Designing a Minibinder for a Planctomycetales DUF1795 Protein

The target was a DUF1795 domain-containing protein from Planctomycetales, possibly a single domain of it.

Target sequence: MPVVCELPGARFEYPENWELEDASQQQTAQVTVLAPGTGMWQITQHPANAEAEPLFDEAIAALRKEYREIEVLPATDALEGRELTGFDVNFFYLDLVVSIWLRAVPTPQGLYMVMCQAEDRELQQVGPVFRAMIASLLRSLPK

Starting binder: NDEEEEELIKRLIMFMIFMSVYGVADFRSFFERHIDEYAELLARRAGSDLLEDVDVSSLSDEEFERLLREMIDELARR

Predicted structure:
């Protein structure tokens, strides 16, 4: 049975056995949902007039600063009649293959950035859940 | 068991990666809820008392990040 998390002008659903961490500050939503394994799904609110590309660049730059030889690939998802663009990031660290998905969802209440992370080996199992959570977010938005 | 211990180690590594982008605030409450599991892991796998008498809620973000990195270093050396 999914659990609902409410955000300004949006909401998403997540599995009840995942753990929600709410680090929102006064006017900035920041929520992370942790899977039992390595999966992590996070959403952050940015101003509605923010541009997605600089935010992607900033996240990627932060990763490049700490991890060498990361692979960054443009990505597109078709979900709920919408086309979401962003990036997939992959790299090795301490014998793990790390996979990260970066996506942006513009709404009247803010530009929402979604970051999904998992060890690549778990992605076959948790990736569909990540997509379902994004889909639930999209379903909550005005058409 | 060994499988549960490996999962705890993987999660810790993944937290460090995630914090590179968004900082530490999202993980402090999670870590506090699971601190006994990590303390037991450190004792069993590394012989370490690193978490003994630690009050996570009193740590600065920098101190918390440093603690997590040291935990990974302790566990990876085994």
């Amino acid at each position: 049975m999914p659990v609902v998390c409410e955000l300004p002008g949006a909401r998403f659903e997540y599995p009840e056995n995942w753990e929600l961490e709410d680090a929102s500050q006064q006017q900035t939503a920041q929520v992370t949902v942790l899977a039992p394994g390595t999966g992590m799904w996070q959403i952050t609110q940015h101003p509605a007039n923010a541009e997605a590309e600089p935010l992607f660049d900033e996240a990627i730059a932060a990763l490049r600063k700490e991890y060498r030889e990361i692979e960054v690939l443009p990505a597109t998802d078709a979900l709920e009649g919408r086309e979401l663009t962003g990036f997939d990031v992959n790299f090795f660290y301490l014998d793990l293959v790390v996979s990260i998905w970066l996506r942006a969802v513009p709404t009247p209440q803010g530009l929402y950035m979604v970051m999904c992370q998992a060890e690549d080996r778990e992605l076959q199992q948790v990736g569909p859940v990540f997509r379902a959570m994004i889909a639930s977010l999209l379903r909550s938005l005005p058409k | 068991n060994d499988e549960e211990e490996e999962e705890l180690i993987k999660r810790l590594i993944m937290f460090m990666i995630f914090m590179s982008v968004y900082g530490v605030a999202d993980f402090r409450s999670f870590f506090e809820r699971h601190i006994d599991e990590y303390a037991e892991l450190l004792a069993r796998r590394a012989g370490s008392d690193l978490l003994e008498d630690v009050d996570v809620s009193s740590l600065s973000d920098e101190e918390f990040e440093r603690l997590l990195r040291e935990m990974i270093d302790e566990l990876a050396r085994r």

The first helix of the 78-residue binder lay across the target's strands. Binder I13, M14, F15, I17, F18 and V21 met a largely nonpolar surface that included target M40, F91, Y93, L96, V98 and M115. A loop and second helix reached toward target E19 and E21, which formed salt bridges with binder R33. All structures and binding effects described here were a model's predictions, and none was measured. Mutations always refer to the binder, and the starting design served as the first lead.

Step 1. In K10->E/M14->E/F30->M, the original lysine had a salt bridge to target E119, the methionine lay against target L96, V98 and Q117, and the phenylalanine touched target E19, E21 and L34. Predicted affinity decreased sharply. Binder E10 now sat near target E119 and E122, and E14 left L96 and V98. Charge repulsion and lost nonpolar packing probably both contributed.

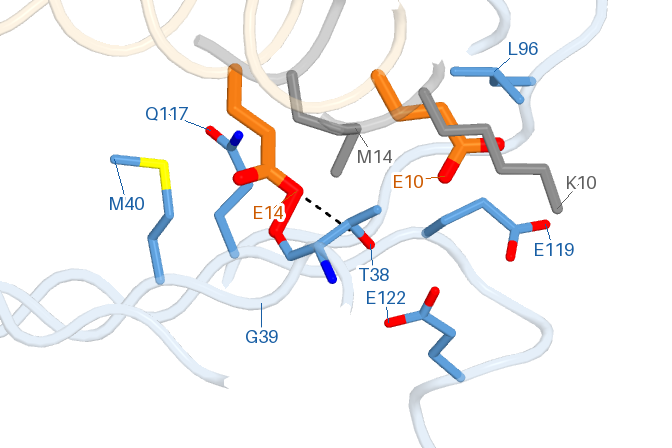
M14->E and K10->E near target T38, L96, E119 and E122, with old side chains gray, new ones orange and target residues blue. Throughout, dashed lines are the polar contacts of just the one model drawn; a bond that most other predictions lack is treated as absent in the text.

Step 2. E7->L/K10->L/V21->K changed a glutamate with no steady contact, the same bridging lysine, and a valine nestled against target A59, L63 and M115. The variant ranked far lower. The model could not place it reliably, so no contacts could be read, though a charge in the valine's nonpolar niche was a plausible cause.

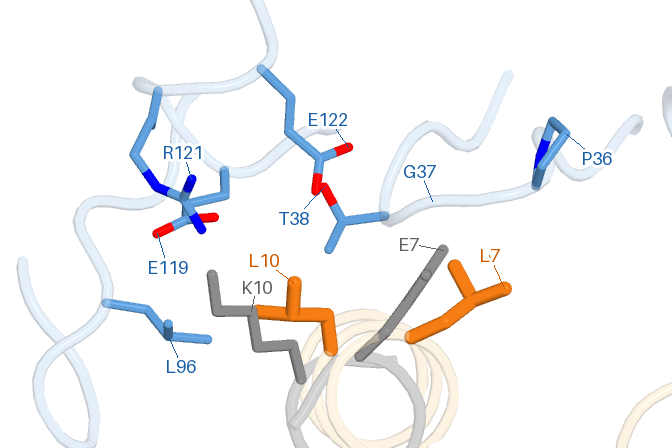
K10->L and E7->L overlaid on the earlier design's pose, near target G37, L96 and E119.

Step 3. F15->A/F18->I removed two rings, the first resting on target L34 and M40, the second on target T32, M40, Q42, M115 and Q117. This was predicted to impair binding. Alanine only grazed M40, and isoleucine kept just M40 and Q117, suggesting that the smaller side chains left this surface poorly covered.

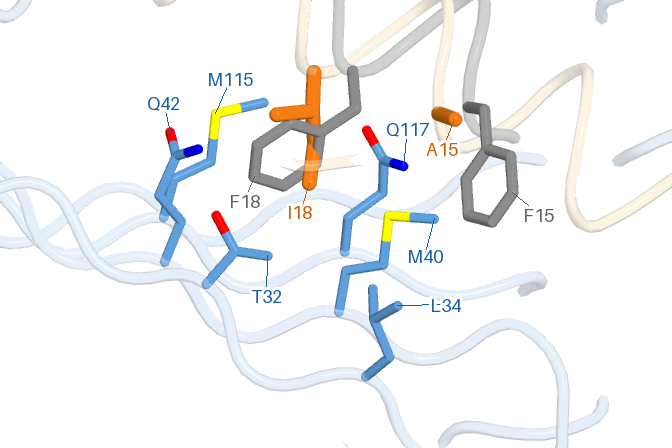
F18->I and F15->A beside target L34, M40, M115 and Q117.

Step 4. E7->L/M16->V/F30->Y altered the idle glutamate, a methionine skimming target Y67, and the ring over target E19, E21 and L34. Predicted affinity increased, and the variant became the current lead. Binder L7 reached target G37, V16 stayed peripheral, and Y30 rested on E19 and L34. Added packing and one less negative charge facing an acidic target may have helped, but no mutation could be credited alone.

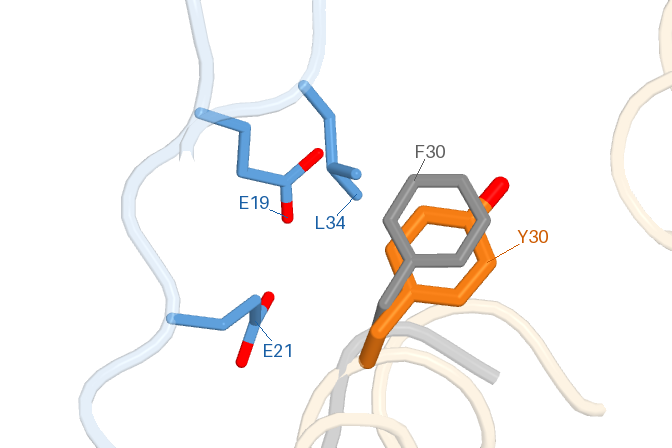
F30->Y beside target E19, E21 and L34.

Step 5. Before M14->W/F18->H/Y22->K, the methionine lay among target T38, V98 and Q117, and both rings touched target Q42 and M115. A large predicted loss followed. Tryptophan made extensive contacts and histidine hydrogen-bonded to Q42, while lysine hardly engaged the target. Crowding at position 14 or added polarity near M115 might have outweighed the new interactions.

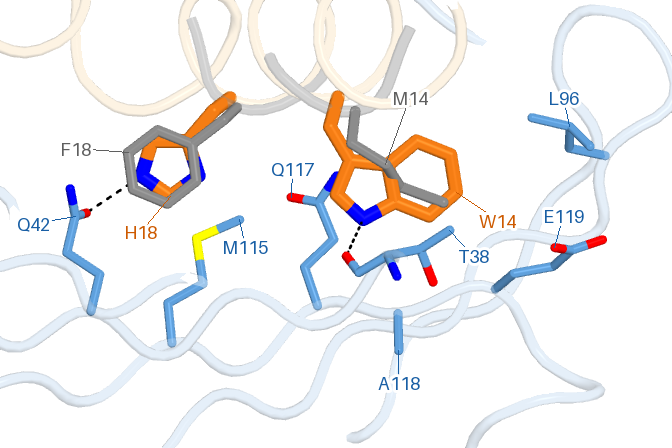
M14->W and F18->H near target T38, Q42, M115 and Q117.

Step 6. D26->E/Y30->W/R69->M replaced an aspartate hydrogen-bonded to target Q30 and T32, the tyrosine on target E19 and L34, and an arginine barely reaching target E66. The ranking was essentially unchanged, and the current lead stayed. Glutamate bonded to target T32 and Q42, while tryptophan covered L34 and bonded to E19, apparently an even exchange.

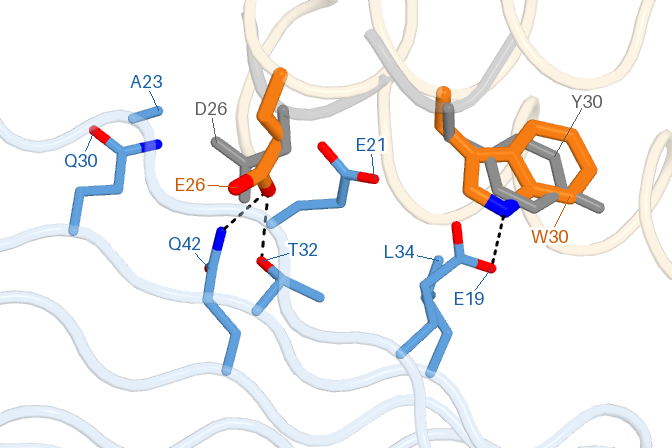
D26->E and Y30->W near target E19, T32, L34 and Q42.

Step 7. In S20->L/F27->Y/R69->K, the serine had hydrogen-bonded to target Y67, the phenylalanine had touched target M40, and the arginine had been marginal. The design ranked lower. Leucine leaned on target E66 and Y67 without that bond, and tyrosine found no steady partner. Either loss could have mattered.

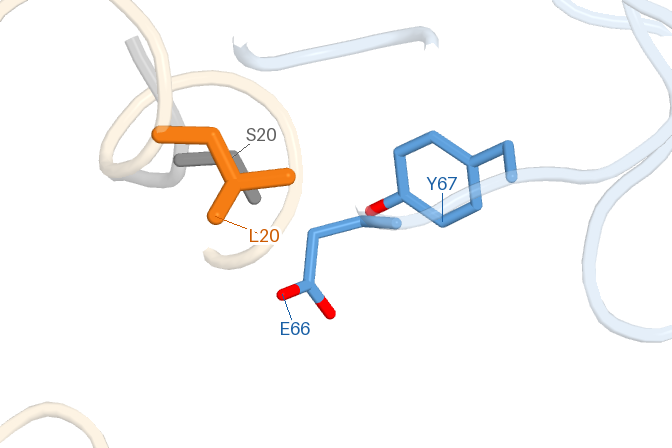
S20->L beside target E66 and Y67.

Step 8. L7->M/R11->L/F18->R changed the leucine on target G37, an arginine hydrogen-bonded to the target backbone at A35, P36 and G37, and the ring on target M40, Q42 and M115. Predicted affinity fell. Methionine retained G37, but leucine could not donate the arginine's bonds, and binder R18 kept only M40. Both the loop attachment and the nonpolar center appeared to suffer.

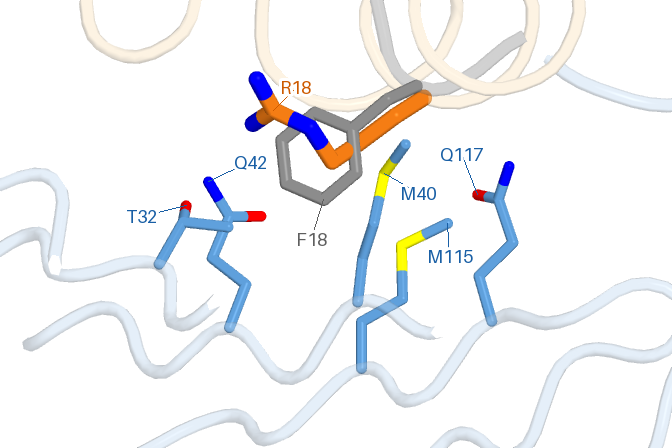
F18->R near target M40, Q42 and M115.

Step 9. I17->E/S20->H/F27->D replaced an isoleucine enclosed by target Y67, F91, Y93, V98 and Q117, the serine bonded to Y67, and the ring on target M40. The combination was predicted to impair binding severely. Glutamate bonded to Q117 and histidine to target E66, while aspartate had no lasting contact. One hydrogen bond probably could not repay the cost of stripping water from a carboxylate in an aromatic pocket.

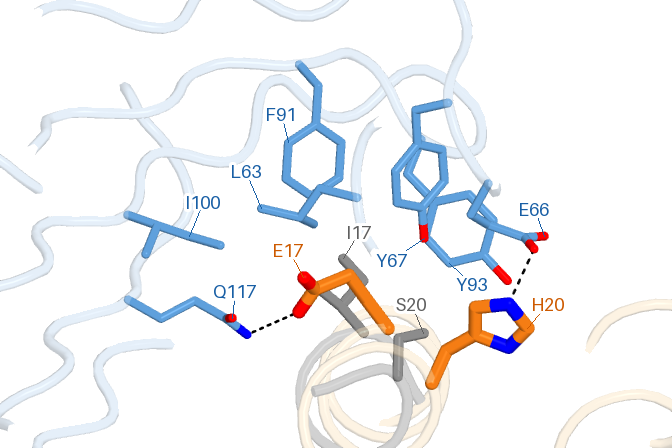
I17->E and S20->H among target E66, Y67, F91, Y93 and Q117.

Step 10. I13->V/M14->R/R69->Y involved an isoleucine on target Y93, L94 and L96, the methionine reaching target V98 and A118, and the marginal arginine. This design ranked much lower. Valine lost L94, tyrosine stayed marginal, and binder R14 turned toward the target backbone at A35, G37 and G39. It seemed to abandon the methionine's pocket and compete with binder R11, which lost its bond to A35.

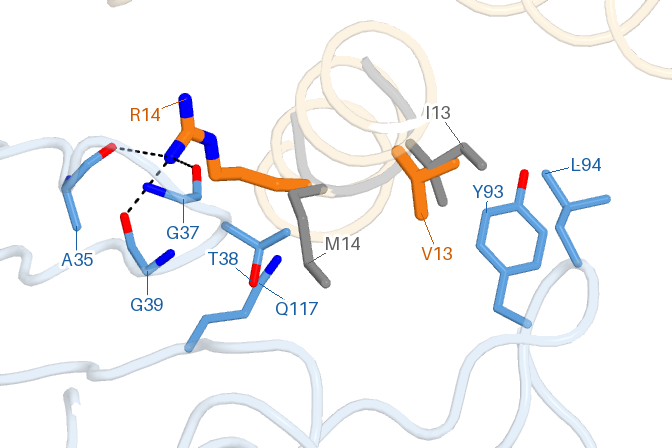
M14->R and I13->V near target A35, G37, G39, Y93 and L94.

Step 11. I17->V/Y22->N/D26->S changed the isoleucine in the aromatic pocket, the tyrosine on target Q42 and M115, and the aspartate bonded to target Q30 and T32. The result was a predicted gain, and this variant became the current lead. Valine kept the same pocket neighbors, while asparagine and serine both hydrogen-bonded to Q42. Small, neutral polar groups may have suited this edge, although the three contributions could not be separated.

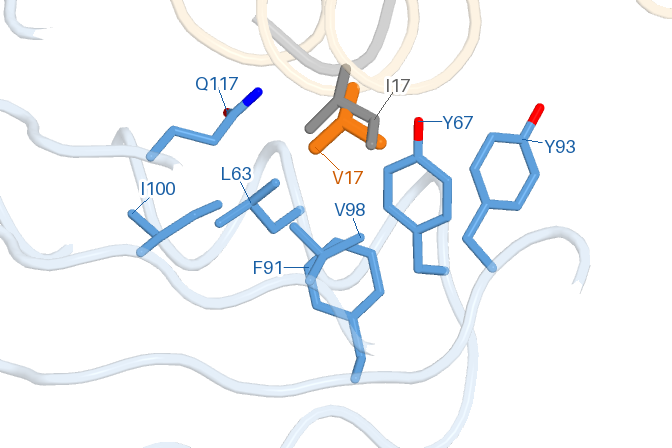
I17->V among target Y67, F91, Y93, V98 and Q117.

Step 12. In M14->L/F15->H/S29->Y, the methionine had spanned target T38, L96, V98, Q117 and A118, the phenylalanine had covered target L34 and M40, and the serine had brushed target E21. Predicted affinity decreased. Leucine lost packing against Q117 and A118, and histidine lost L34. Tyrosine's new contact with E21 apparently did not compensate.

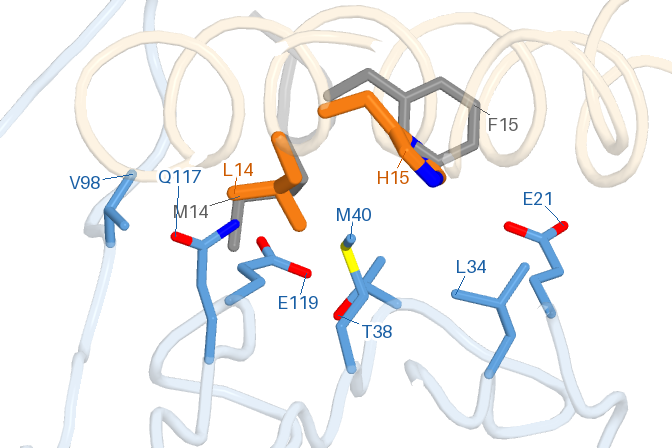
M14->L and F15->H near target L34, M40, V98 and Q117.

Step 13. V17->I/S26->D/Y30->F restored three starting residues in place of the pocket valine, the serine bonded to target Q42, and the tyrosine on target E19, E21 and L34. The variant ranked lower. Isoleucine had the same neighbors as valine, aspartate bonded to target Q30 instead of Q42, and phenylalanine lost contact with E21. At least one of the displaced residues therefore seemed useful, though which one remained unclear.

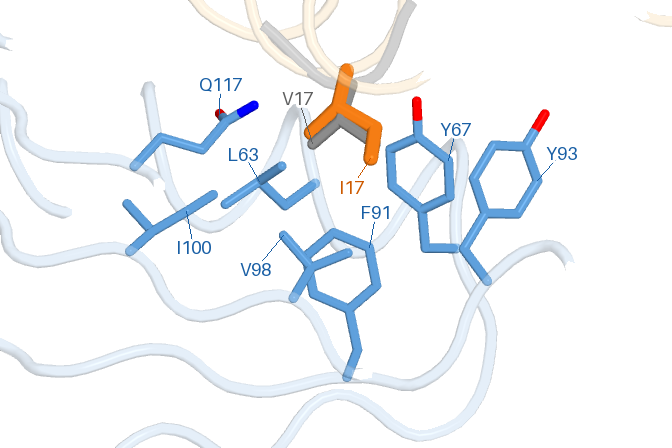
V17->I among target Y67, F91, Y93, V98 and Q117.

Step 14. R11->K/S29->G exchanged the arginine bonded to the target's A35–G37 backbone and the serine grazing target E21. The pair was predicted to improve binding and was carried forward as the current lead. Lysine bonded only to target P36 and lay against G37, while glycine remained peripheral. Elsewhere, binder F18 and S26 gained contacts with target T32, and binder F27 with target M40. The mutated residues' own contacts did not explain the gain, but a subtle reseating might have.

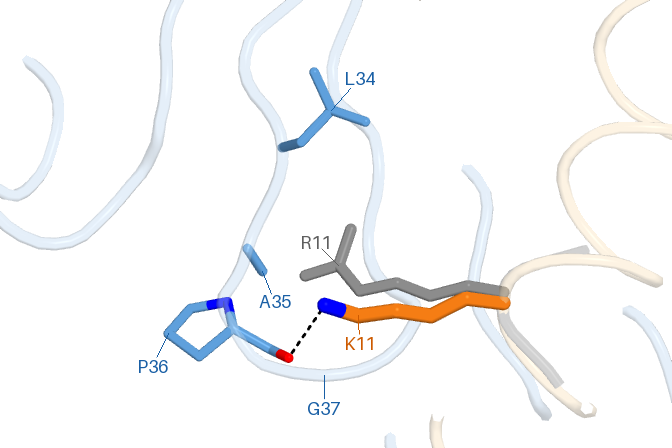
R11->K beside target A35, P36 and G37.

Step 15. L7->K/K10->A/F18->M replaced the leucine on target G37, the lysine on target L96, and the ring spanning target T32, M40, Q42, M115 and Q117. A predicted loss resulted. Binder K7 made no steady contact, and alanine retained L96. Methionine, like isoleucine earlier, kept only M40 and Q117, suggesting that a nonpolar chain could not match the ring's coverage.

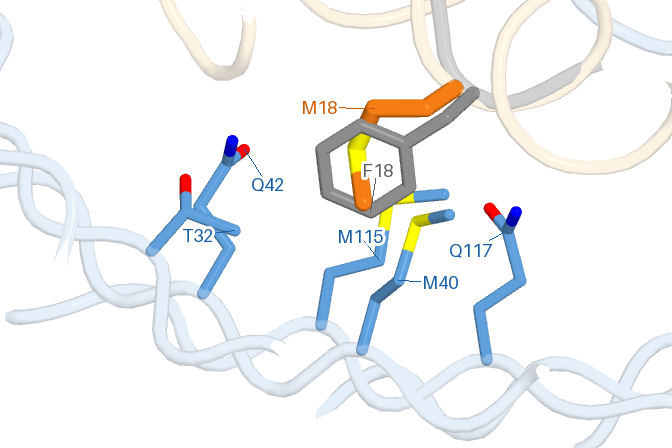
F18->M near target T32, M40, Q42, M115 and Q117.

Step 16. F18->Y/F27->Y/Y30->H altered that same broad contact, the ring on target M40, and the tyrosine on target E19 and L34. Predicted affinity dropped steeply. Binder Y18 bonded to target T32 and Q42 but left M115 and Q117, Y27 disengaged, and H30 bonded to E19. New hydrogen bonds again seemed a poor trade for nonpolar packing.

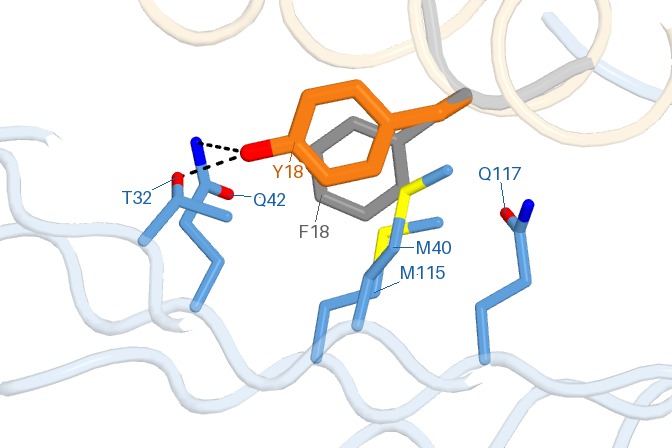
F18->Y near target T32, Q42, M115 and Q117.

Step 17. K11->R/V21->L/N22->F changed the lysine bonded to target P36, the valine against target A59, L63 and M115, and the asparagine bonded to target Q42. The design ranked far lower. Arginine recovered its backbone bonds, leucine kept the valine's neighbors, and phenylalanine gained M115 but gave up the bond to Q42. The extra bulk may have shifted the helix, since binder M14 lost target L96 and F18 lost target Q117.

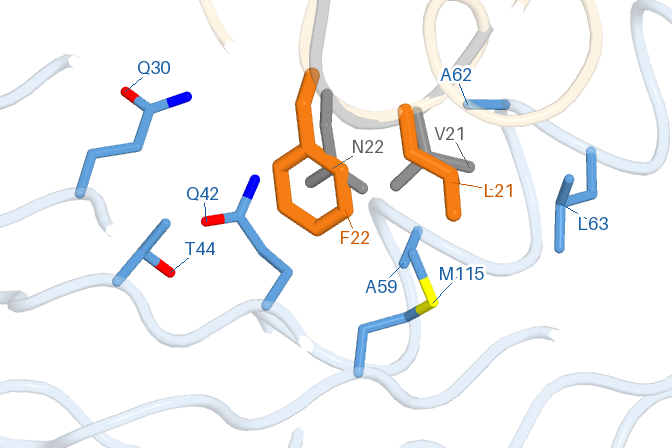
V21->L and N22->F near target Q42, A59, L63 and M115.

Step 18. In I13->E/M14->F/I72->T, the first isoleucine had covered target Y93, L94 and L96, the methionine had filled its pocket beside target V98, and the second isoleucine had touched L94. The changes were predicted to impair binding. Phenylalanine preserved the pocket contacts, but glutamate lost L96 and threonine barely reached L94. Polar groups probably matched this leucine-rich patch poorly.

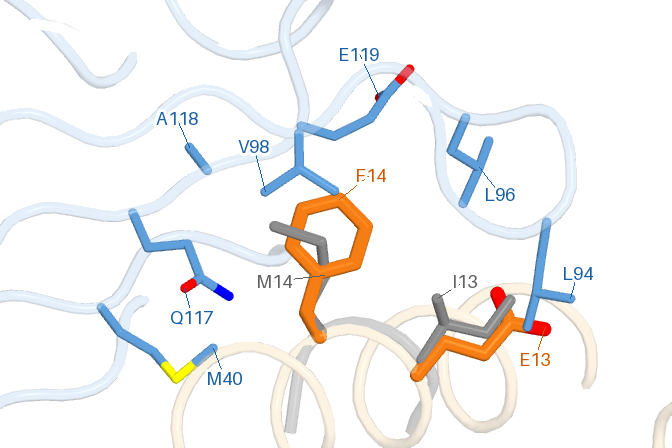
M14->F and I13->E near target L94, L96, V98 and Q117.

Step 19. I13->Q/F27->V/H34->D replaced the isoleucine on that patch, the ring on target M40, and a histidine hydrogen-bonded to target E19. Predicted affinity decreased. Glutamine kept the same neighbors, valine scarcely touched M40, and aspartate made no steady contact. Weaker nonpolar packing and an acid in place of E19's partner were plausible causes.

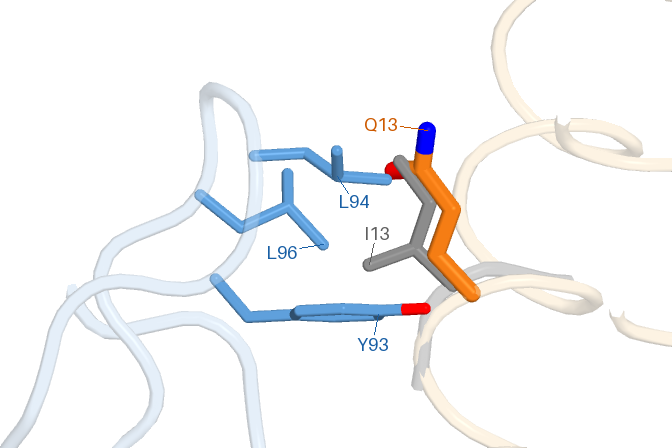
I13->Q beside target Y93, L94 and L96.

The best design overall came from step 14. It carried E7->L/R11->K/M16->V/I17->V/Y22->N/D26->S/S29->G/F30->Y, ranked far higher than the start, and had a confidently predicted interface.

Final binder: NDEEEELLIKKLIMFVVFMSVNGVASFRGYFERHIDEYAELLARRAGSDLLEDVDVSSLSDEEFERLLREMIDELARR

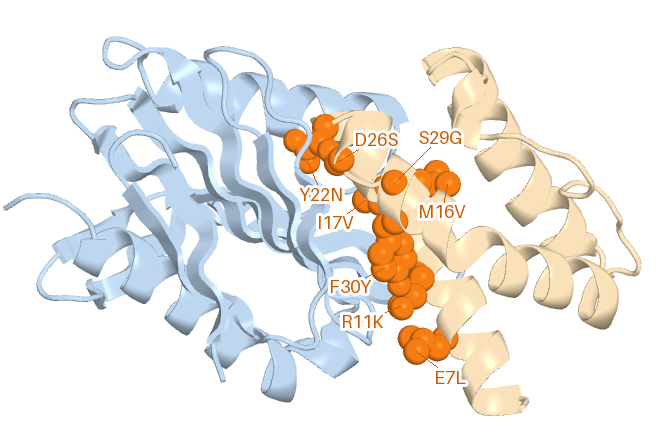
The whole final complex, with the target pale blue, the binder pale orange and side chains that differ from the start as orange spheres.

For this target, the predictions favored a closely fitted nonpolar face on the binder's first helix, although grouped mutations made each preference an inference. Binder I13 covered target Y93, L94 and L96, with help from I72 at L94. Flexible M14 reached target V98 and Q117, while F15 and F18 covered the strands around target M40, supported by F27 in the loop. Small, branched valines suited position 17, in the aromatic pocket, and position 21, against target A59, L63 and M115.

Around this center, the predictions favored binder L7 and K11 against the target's P36–G37 loop, small neutral partners for target Q42 at positions 22 and 26, and a large aromatic ring at 30 over target L34. Binder R33 and H34 complemented the acidic edge at target E19 and E21. The changes to avoid were charged or polar groups in the nonpolar center, acids near target glutamates, extra bulk at 14 or 21, and the loss of phenylalanine at 15, 18 or 27, even in exchange for new hydrogen bonds.